Interviewer: The target is NirD, the small subunit of nitrite reductase from Paenibacillaceae: MEQYIVGQISEFPERRGKIFKMGELELAMFKLSDGTVKAVENSCPHKQGKLSEGIVCDGHVYCPLHDWKINLTNGLVQDPDEGCVKTYEVTVESNGNVVLHIDASRLKVS

The starting binder is an antibody Fv: VH: QVQLQESGPGLVAPSQSLSITCTVSGFSLTRYIMNWVRQPPGKGLEWLGMILSSGGALYNSALKSRLSISKDNSKSQVFLKMNSLHTDDTARYYCARMTPFSQYYWGQGTTLTVSS VL: DIVLTQSPASLSASVGETVTITCRASGNISDLDAWYQQKQGKSPQLLVYSTDFLADGVPSRFSGSGSGTQYSLKINSLQPEDFGSYYCQHQDKAHLTFGGGTKLEIK

Computed backbone of the complex, before any changes:
Amino acid sequence: MEQYIVGQISEFPERRGKIFKMGELELAMFKLSDGTVKAVENSCPHKQGKLSEGIVCDGHVYCPLHDWKINLTNGLVQDPDEGCVKTYEVTVESNGNVVLHIDASRLKVS
Amino acid sequence: QVQLQESGPGLVAPSQSLSITCTVSGFSLTRYIMNWVRQPPGKGLEWLGMILSSGGALYNSALKSRLSISKDNSKSQVFLKMNSLHTDDTARYYCARMTPFSQYYWGQGTTLTVSS
Amino acid sequence: DIVLTQSPASLSASVGETVTITCRASGNISDLDAWYQQKQGKSPQLLVYSTDFLADGVPSRFSGSGSGTQYSLKINSLQPEDFGSYYCQHQDKAHLTFGGGTKLEIK
């Protein structure tokens, strides 16, 4: 597992997600009301809507295209719809650093 | 205090190779992505490539066959190598830490002139 | 590959005027990663990130906006220190690109 600093917690907006890009990877990252940060792939399973543009409520993001509700902790699409998105582990350090934890094999380089 | 400083040969003949070193301070290369960007005189910015904290590198596809980016974490140095130089490679070369949010840091750049 | 086209390539304006610089992407993008200011002989300096967020220390007279293929940097009430070159930047997966630049000159 490799660690990447993606920014400071103070840089995360209250009203929309932040996009993180590295190689082929594009993530939507969301600061929740409890101070945690969740990261999911930035593509809704339905029609590839950009989740970073979605509305966040109660630990869920709503896809902007068709309002599919996606749990940010586990990546599961909520009833009545079906599907999932990949999730990525993010921690917030005491100094405010937001750290993405990822296996280097999931990063497509060269 | 985050600082980035490029150093290179200044003047190189065509067909030779370029080697530029970026020395950083105020942060560890083990947790950050580093980028190389160049700017020909009077022209715009051109991205050359990046090196991930793991040491994997990504390159501008137009230049990929001539580029190599590497680093030495213990020396806090990032290296840019470019083979088969042309006069079109004359530019100011920058290293930059471009974390996607507001933490963007650029070196002052170093000028390379490719001339016969 | 996404290509960024800035317009205008150059712009003359007076102190106190409001100007808008545009950056068009060749296809839809989720966000424009950055706007930079570059003064003659200096490194680029970040102004705006993620379309519309001001970098620390940037005056509120700067603002970014846009979506899809159309993005803008607006400078209200130009000051003498605002003259220079401006670049937009985007990363599309493994490829990072800059716009061609806009030179803002005093009229």

Where does it sit?

Designer: VH covers the target's first strands, around Tyr4, Ile5, Val6, Phe20 and Met22, while VL faces the charged stretch from Arg15 to Lys21. Numbering is sequential along each chain; binder residues carry VH or VL, and all others belong to NirD. Every structure and outcome here is a computed prediction, unconfirmed by experiment.

Interviewer: Take glycine in place of VH Ser102, methionine in place of VH Gln103 and glutamate in place of VL Gln91. Ser102 of VH hydrogen-bonds to Glu11, its neighbor grazes Gln8, and VL Gln91 holds Lys21. Is this mutant predicted to bind less well than the start?

Designer: Yes, far less well, with no reliable pose. Losing the hydroxyl that bonds to Glu11 may matter, but the replacements can't be separated.

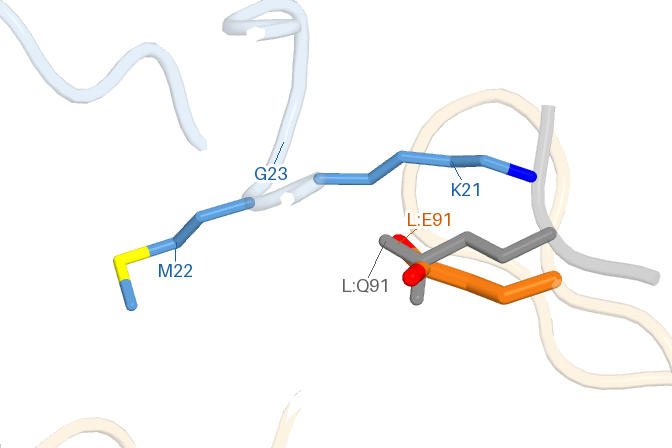
Glutamate in place of VL Gln91 near Lys21, with the old side chain gray, the new one orange and target residues blue. These views use one predicted model apiece and draw its polar contacts as dashes; the text goes by what most predictions agree on, which may be fewer bonds.

Interviewer: Arginine in place of VH Ser54, which brushes Glu2 and Tyr4, and asparagine in place of VL Thr51, which brushes Arg16: predicted gain, loss or no change?

Designer: A large loss, and no trustworthy placement. Such faint original contacts don't explain it.

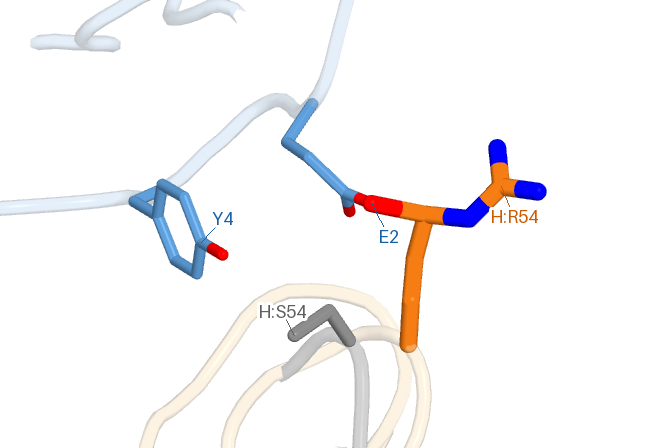
Arginine in place of VH Ser54, beside Glu2 and Tyr4.

Interviewer: VH Pro100 rests on Phe20. Should I expect arginine in its place, with asparagine in place of VH Gln103 near Gln8, to boost binding?

Designer: No, expect a steep decline. The complex becomes uncertain, perhaps because a positive charge suits this greasy patch poorly.

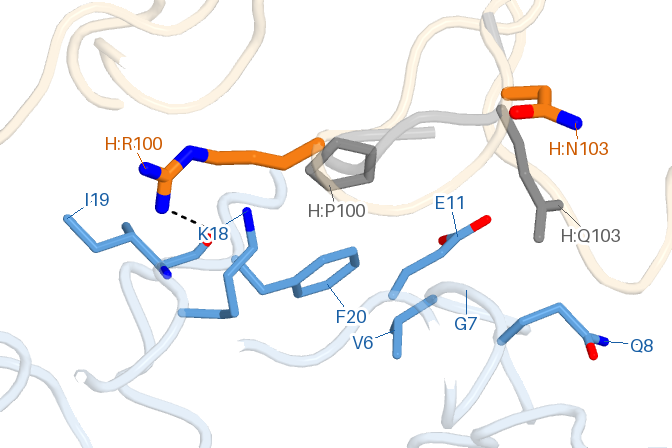
Arginine and asparagine in place of VH Pro100 and Gln103, near Phe20 and Gln8.

Interviewer: Now proline in place of VH Leu52, tyrosine in place of VH Ser53 and isoleucine in place of VH Phe101. The leucine touches Met22 and Val109, the serine Tyr4, and the phenylalanine Val6, Gly7, Glu11, Phe12 and Lys18. A better or worse predicted binder?

Designer: Much worse, without a dependable pose. Isoleucine may not fill the ring's pocket, and proline could distort CDR-H2.

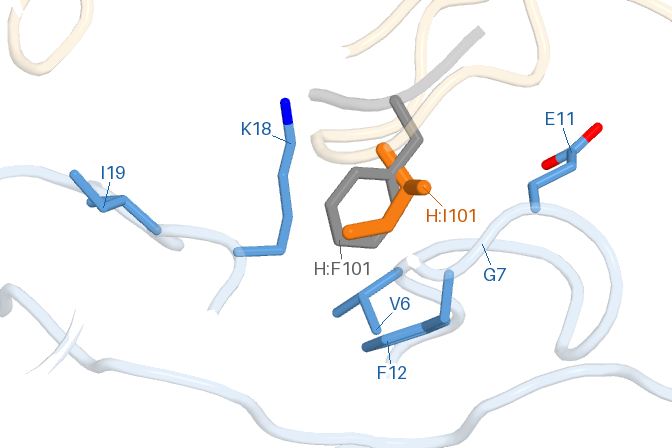
Isoleucine in place of VH Phe101, among Val6, Glu11, Phe12 and Lys18.

Interviewer: VL Asp31 pairs with Arg16 and touches Ile19; VL Phe53 lies on Pro13. Would phenylalanine and glutamate in their respective places weaken predicted binding?

Designer: Yes. The new ring meets Ile19 and Lys21, and the glutamate forms a salt bridge with Arg16. But backbone hydrogen bonds from VH Ser102 to Glu11 and VL Ser50 to Arg16 disappear, suggesting that the Fv seats less well.

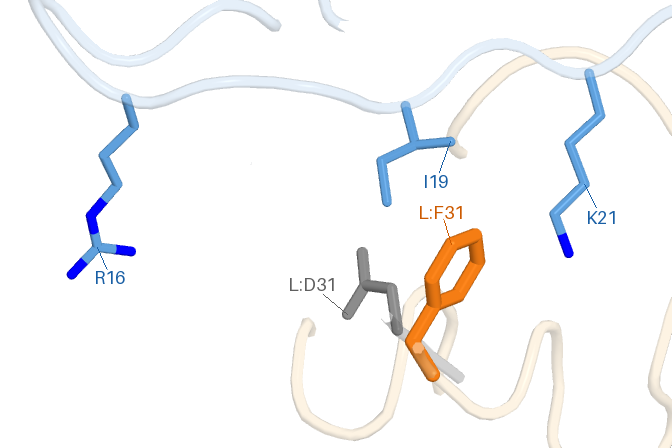
Phenylalanine in place of VL Asp31, near Arg16, Ile19 and Lys21.

Interviewer: Consider tryptophan in place of VL Asp31, threonine in place of VL Ser50 and glutamate in place of VL Asp52. All three originals engage Arg16, and the last also pairs with Arg15. Does the prediction rise, fall or hold?

Designer: It falls sharply, leaving no credible pose. Each side chain grows, so crowding around Arg16 is plausible.

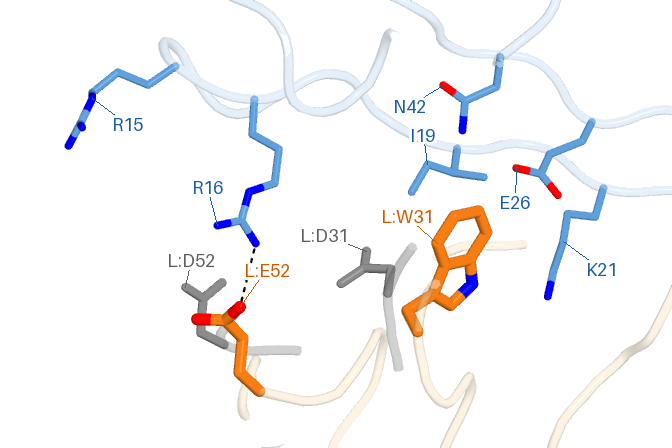
Tryptophan and glutamate in place of VL Asp31 and Asp52, near Arg15 and Arg16.

Interviewer: Should I expect a boost from arginine in place of VH Gly56, barely reaching Val109, and phenylalanine in place of VH Pro100, on Phe20?

Designer: Yes, a boost is predicted, and this mutant becomes the current lead. The arginine lies against Val109, the new ring meets Phe20, and VH Ser54 gains a hydrogen bond to Glu2, though VH Leu52 leaves Val109. Both replacements offer more packing surface, so either could be responsible.

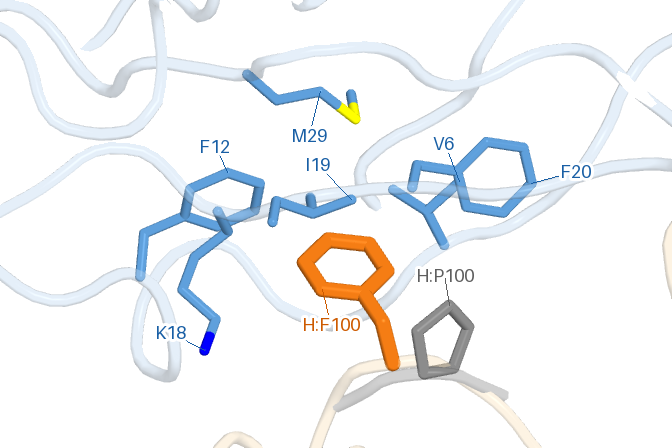
Phenylalanine in place of VH Pro100, near Val6 and Phe20.

Interviewer: Next come valine in place of VH Leu52, on Met22, lysine in place of VH Phe100, on Phe20, and isoleucine in place of VH Phe101, in its pocket by Phe12. Better or worse in the prediction?

Designer: Far worse than the current lead, with no convincing pose. Stripping both rings from CDR-H3 probably removes much of its hydrophobic grip.

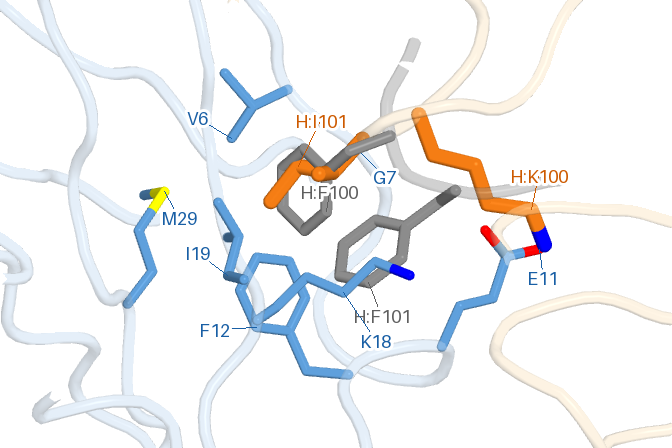
Lysine and isoleucine in place of VH Phe100 and Phe101, near Val6, Phe12 and Lys18.

Interviewer: VH Ser53 now hydrogen-bonds to Tyr4, and VL Lys93 touches Glu24. With glutamate and histidine in their respective places, is weaker binding expected?

Designer: Yes, much weaker. The histidine bonds to the backbone of Gly23 and Glu24, but the glutamate merely leans on Tyr4, and VH Arg31 loses its hydrogen bonds to Gln3 and Ile5. The larger, charged side chain may push VH off that strand.

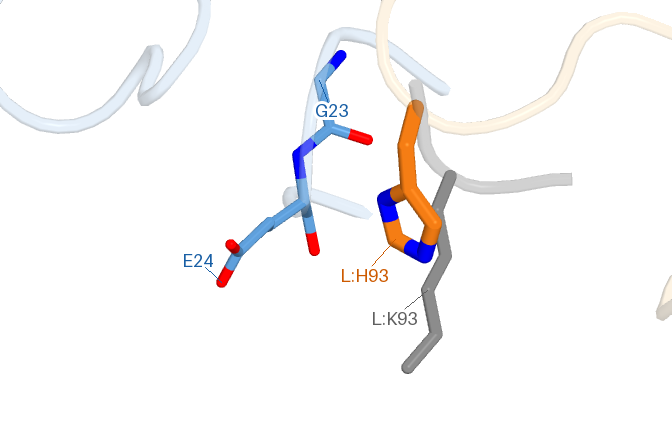
Histidine in place of VL Lys93, beside Gly23 and Glu24.

Interviewer: What about methionine in place of VH Ser53, at Tyr4, and histidine in place of VL Ala94, which shares a backbone hydrogen bond with Gly23? Gain, loss or no change?

Designer: A heavy predicted loss, and the pose is unresolved. Space beside Tyr4 may be limited, though the histidine could also be at fault.

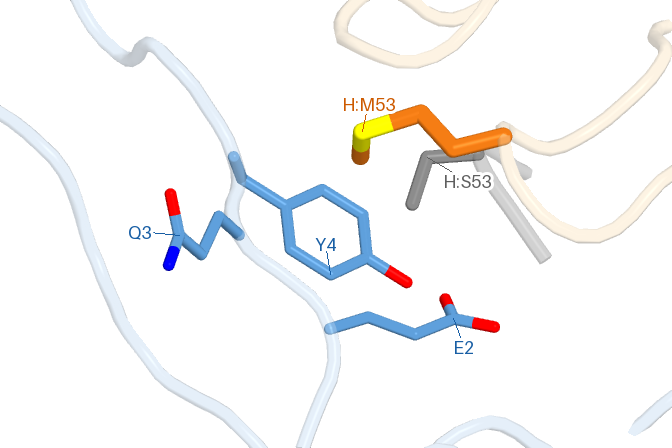
Methionine in place of VH Ser53, near Glu2, Gln3 and Tyr4.

Interviewer: Take asparagine in place of VH Ser54, which bonds to Glu2, plus tyrosine in place of VH Arg56 and lysine in place of VH Leu58, both on Val109. Is a boost likely?

Designer: No, a large decline is predicted. The asparagine touches Glu2 without the hydrogen bond, the tyrosine hardly reaches Val109, and the lysine keeps that contact. These modest shifts don't fully explain the drop.

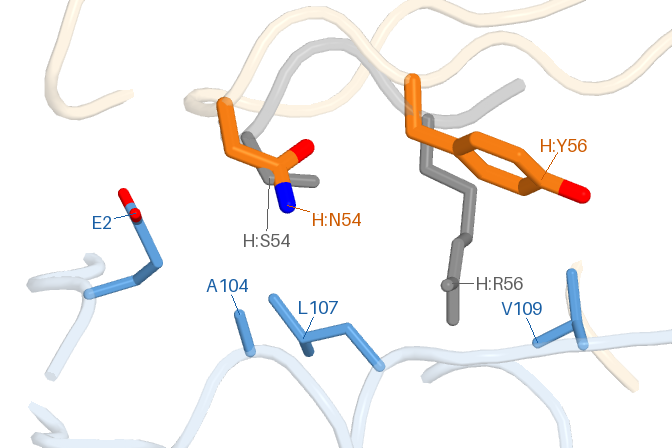
Asparagine and tyrosine in place of VH Ser54 and Arg56, near Glu2 and Val109.

Interviewer: VH Arg31 bonds to Gln3 and Ile5 and pairs with Glu93, while VH Phe101 fills its pocket. Do tyrosine and proline in their respective places make a better or worse binder?

Designer: A far worse one by prediction, lacking a reliable pose. Tyrosine can't form the salt bridge and proline offers no aromatic ring, so two anchors probably go together.

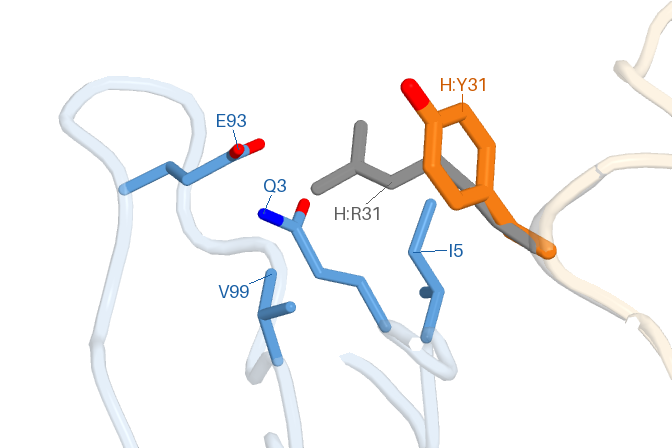
Tyrosine in place of VH Arg31, near Gln3, Ile5 and Glu93.

Interviewer: Would asparagine in place of VH Ser53, at Tyr4, and glutamine in place of VL Ala94, at Gly23, bind less well than the current lead?

Designer: Yes, less well in the prediction. The asparagine bonds to the backbone of Gln3 and the glutamine to Ser110, while their predecessors' bonds to Tyr4 and Gly23 go. That exchange doesn't clearly explain the loss.

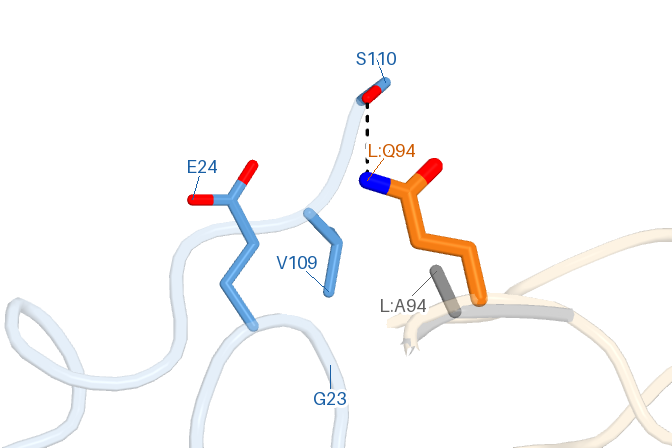
Glutamine in place of VL Ala94, near Gly23 and Ser110.

Interviewer: Now lysine in place of VH Arg56, on Val109, and arginine in place of VL Asp31, which here only grazes Arg16 and Ile19. Predicted gain, loss or neither?

Designer: Gain, so both enter the current lead. The lysine stays on Val109. The arginine lies along Ile19, bonds to the backbone of Gly17 and Ser52, and pairs with Glu53. That reach may offset the like charge of nearby Arg16.

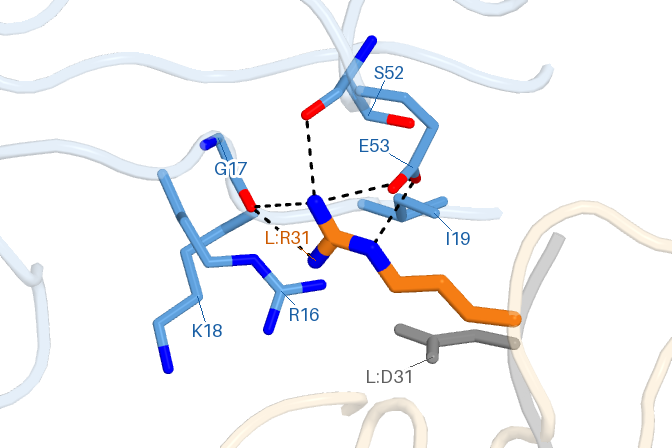
Arginine in place of VL Asp31, among Arg16, Ile19, Ser52 and Glu53.

Interviewer: Consider tyrosine in place of VH Phe100, leucine in place of VL Tyr49 and glutamate in place of VL Gln91. The originals touch Phe20 and Lys21, bond to Lys18, and hold Lys21, respectively. Should I expect a boost?

Designer: No, expect about the same, so the current lead stays. The tyrosine and glutamate preserve their contacts, while the leucine loses Lys18, a bond that seems dispensable. Glutamate's tolerance here suggests the VH replacements drove the first mutant's decline.

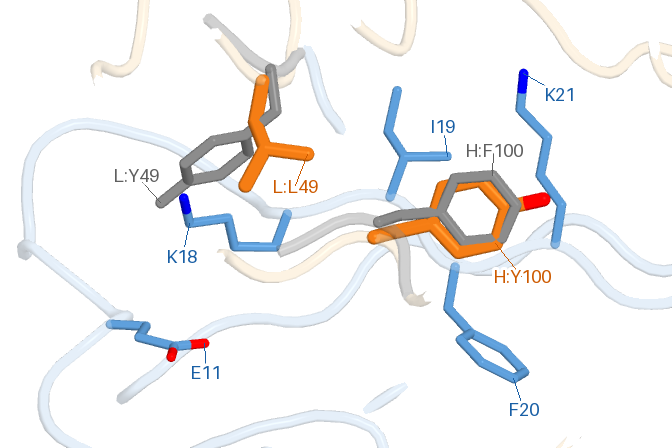
Tyrosine in place of VH Phe100 and leucine in place of VL Tyr49, near Lys18, Phe20 and Lys21.

Interviewer: Then glycine in place of VH Ser54, on Glu2, glutamine in place of VL Arg31, with its network around Glu53, and asparagine in place of VL Ala94, now scarcely touching Gly23. Better or worse?

Designer: A better predicted binder, and all three join the current lead. The glycine barely meets the target, the glutamine keeps only Ile19, and the asparagine bonds to Ser110. VH Met50 gains Met22 and VH Leu52 regains Val109. Closer VH packing and relief of repulsion with Arg16 may outweigh the lost polar bonds.

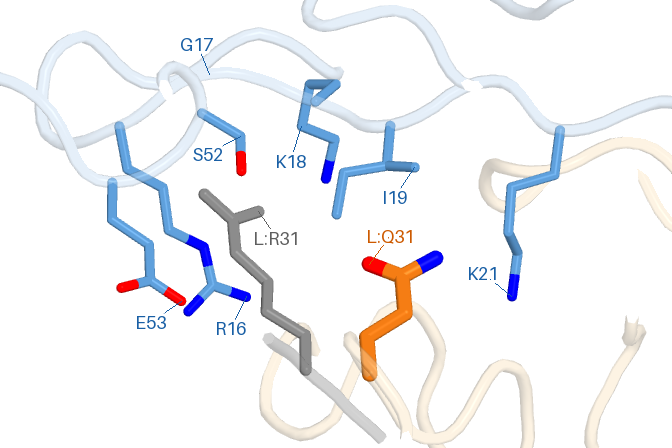
Glutamine in place of VL Arg31, near Arg16, Ile19 and Glu53.

Interviewer: VH Leu52 touches Tyr4, Met22 and Val109; VH Ser53 bonds to Gln3's backbone and touches Tyr4. Would phenylalanine and valine in their respective places lower predicted binding?

Designer: No, it holds about level, and neither is kept. The ring adds Leu107 and the compact valine fits against Glu2 and Tyr4, but VH Met50 loses Met22, so the changes may cancel.

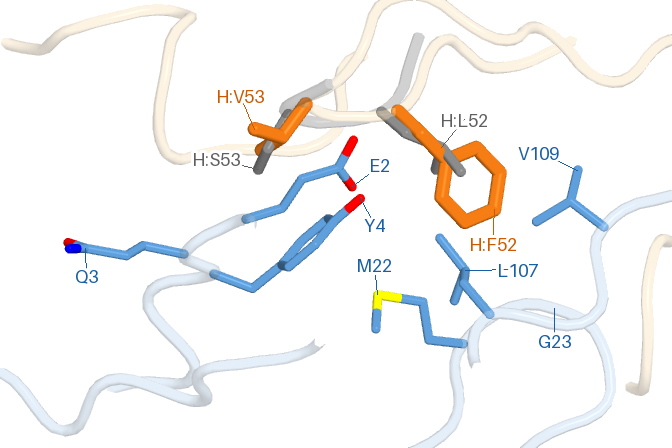
Phenylalanine and valine in place of VH Leu52 and Ser53, near Tyr4, Met22 and Leu107.

Interviewer: Take arginine in place of VH Lys56, on Val109, arginine in place of VL Gln31, on Ile19, and aspartate in place of VL Phe53, on Pro13 and Arg16. Predicted gain, loss or no change?

Designer: No real change, so the current lead stands. The VH arginine bonds to Ala104's backbone, the VL arginine recovers Glu53, and the aspartate pairs with Arg16 and Lys18. Exposed salt bridges may only compensate for lost ring packing and renewed repulsion with Arg16.

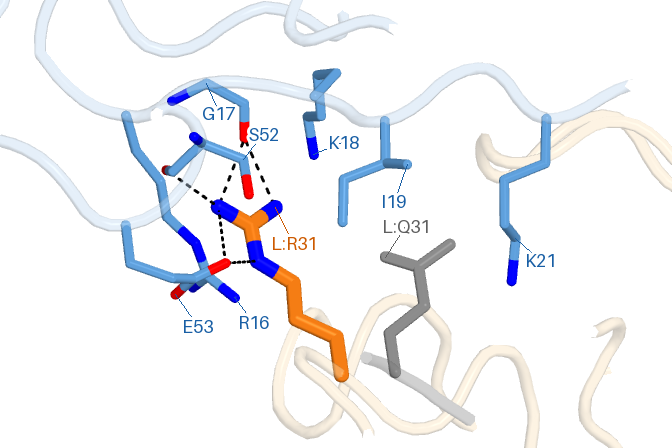
Arginine in place of VL Gln31, near Arg16, Ile19 and Glu53.

Interviewer: Which design comes out best?

Designer: The one carrying VH Gly54, Lys56 and Phe100 with VL Gln31 and Asn94. It has a confidently modelled interface and is predicted to bind far better than the start: VH: QVQLQESGPGLVAPSQSLSITCTVSGFSLTRYIMNWVRQPPGKGLEWLGMILSGGKALYNSALKSRLSISKDNSKSQVFLKMNSLHTDDTARYYCARMTFFSQYYWGQGTTLTVSS VL: DIVLTQSPASLSASVGETVTITCRASGNISQLDAWYQQKQGKSPQLLVYSTDFLADGVPSRFSGSGSGTQYSLKINSLQPEDFGSYYCQHQDKNHLTFGGGTKLEIK

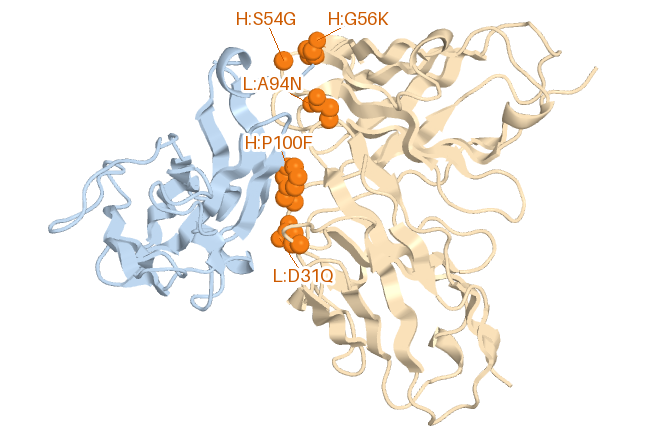
The final complex, target pale blue and binder pale orange, with side chains that differ from the start as orange spheres.

Interviewer: What does this target want from a binder?

Designer: The predictions favor aromatic rings at VH 100 and 101, against Phe20 and the pocket by Phe12, flanked by VH Arg31 pairing with Glu93 and VH Ser102 bonding to Glu11. In CDR-H2 they favor leucine or phenylalanine at 52, compact residues at 53 and 54, and lysine or arginine at 56 along Val109. In VL, the best design keeps Asp33 and Asp52 opposite Lys21 and Arg16, with glutamine at 31 on Ile19 and asparagine at 94 reaching Ser110.

Replacements always came in groups, so individual credit is uncertain. Still, the predictions argue against positive charge at VH 100, removing the ring at VH 101, long or bulky side chains at VH 53, and aromatics at VL 31. Extra salt bridges don't guarantee a predicted gain.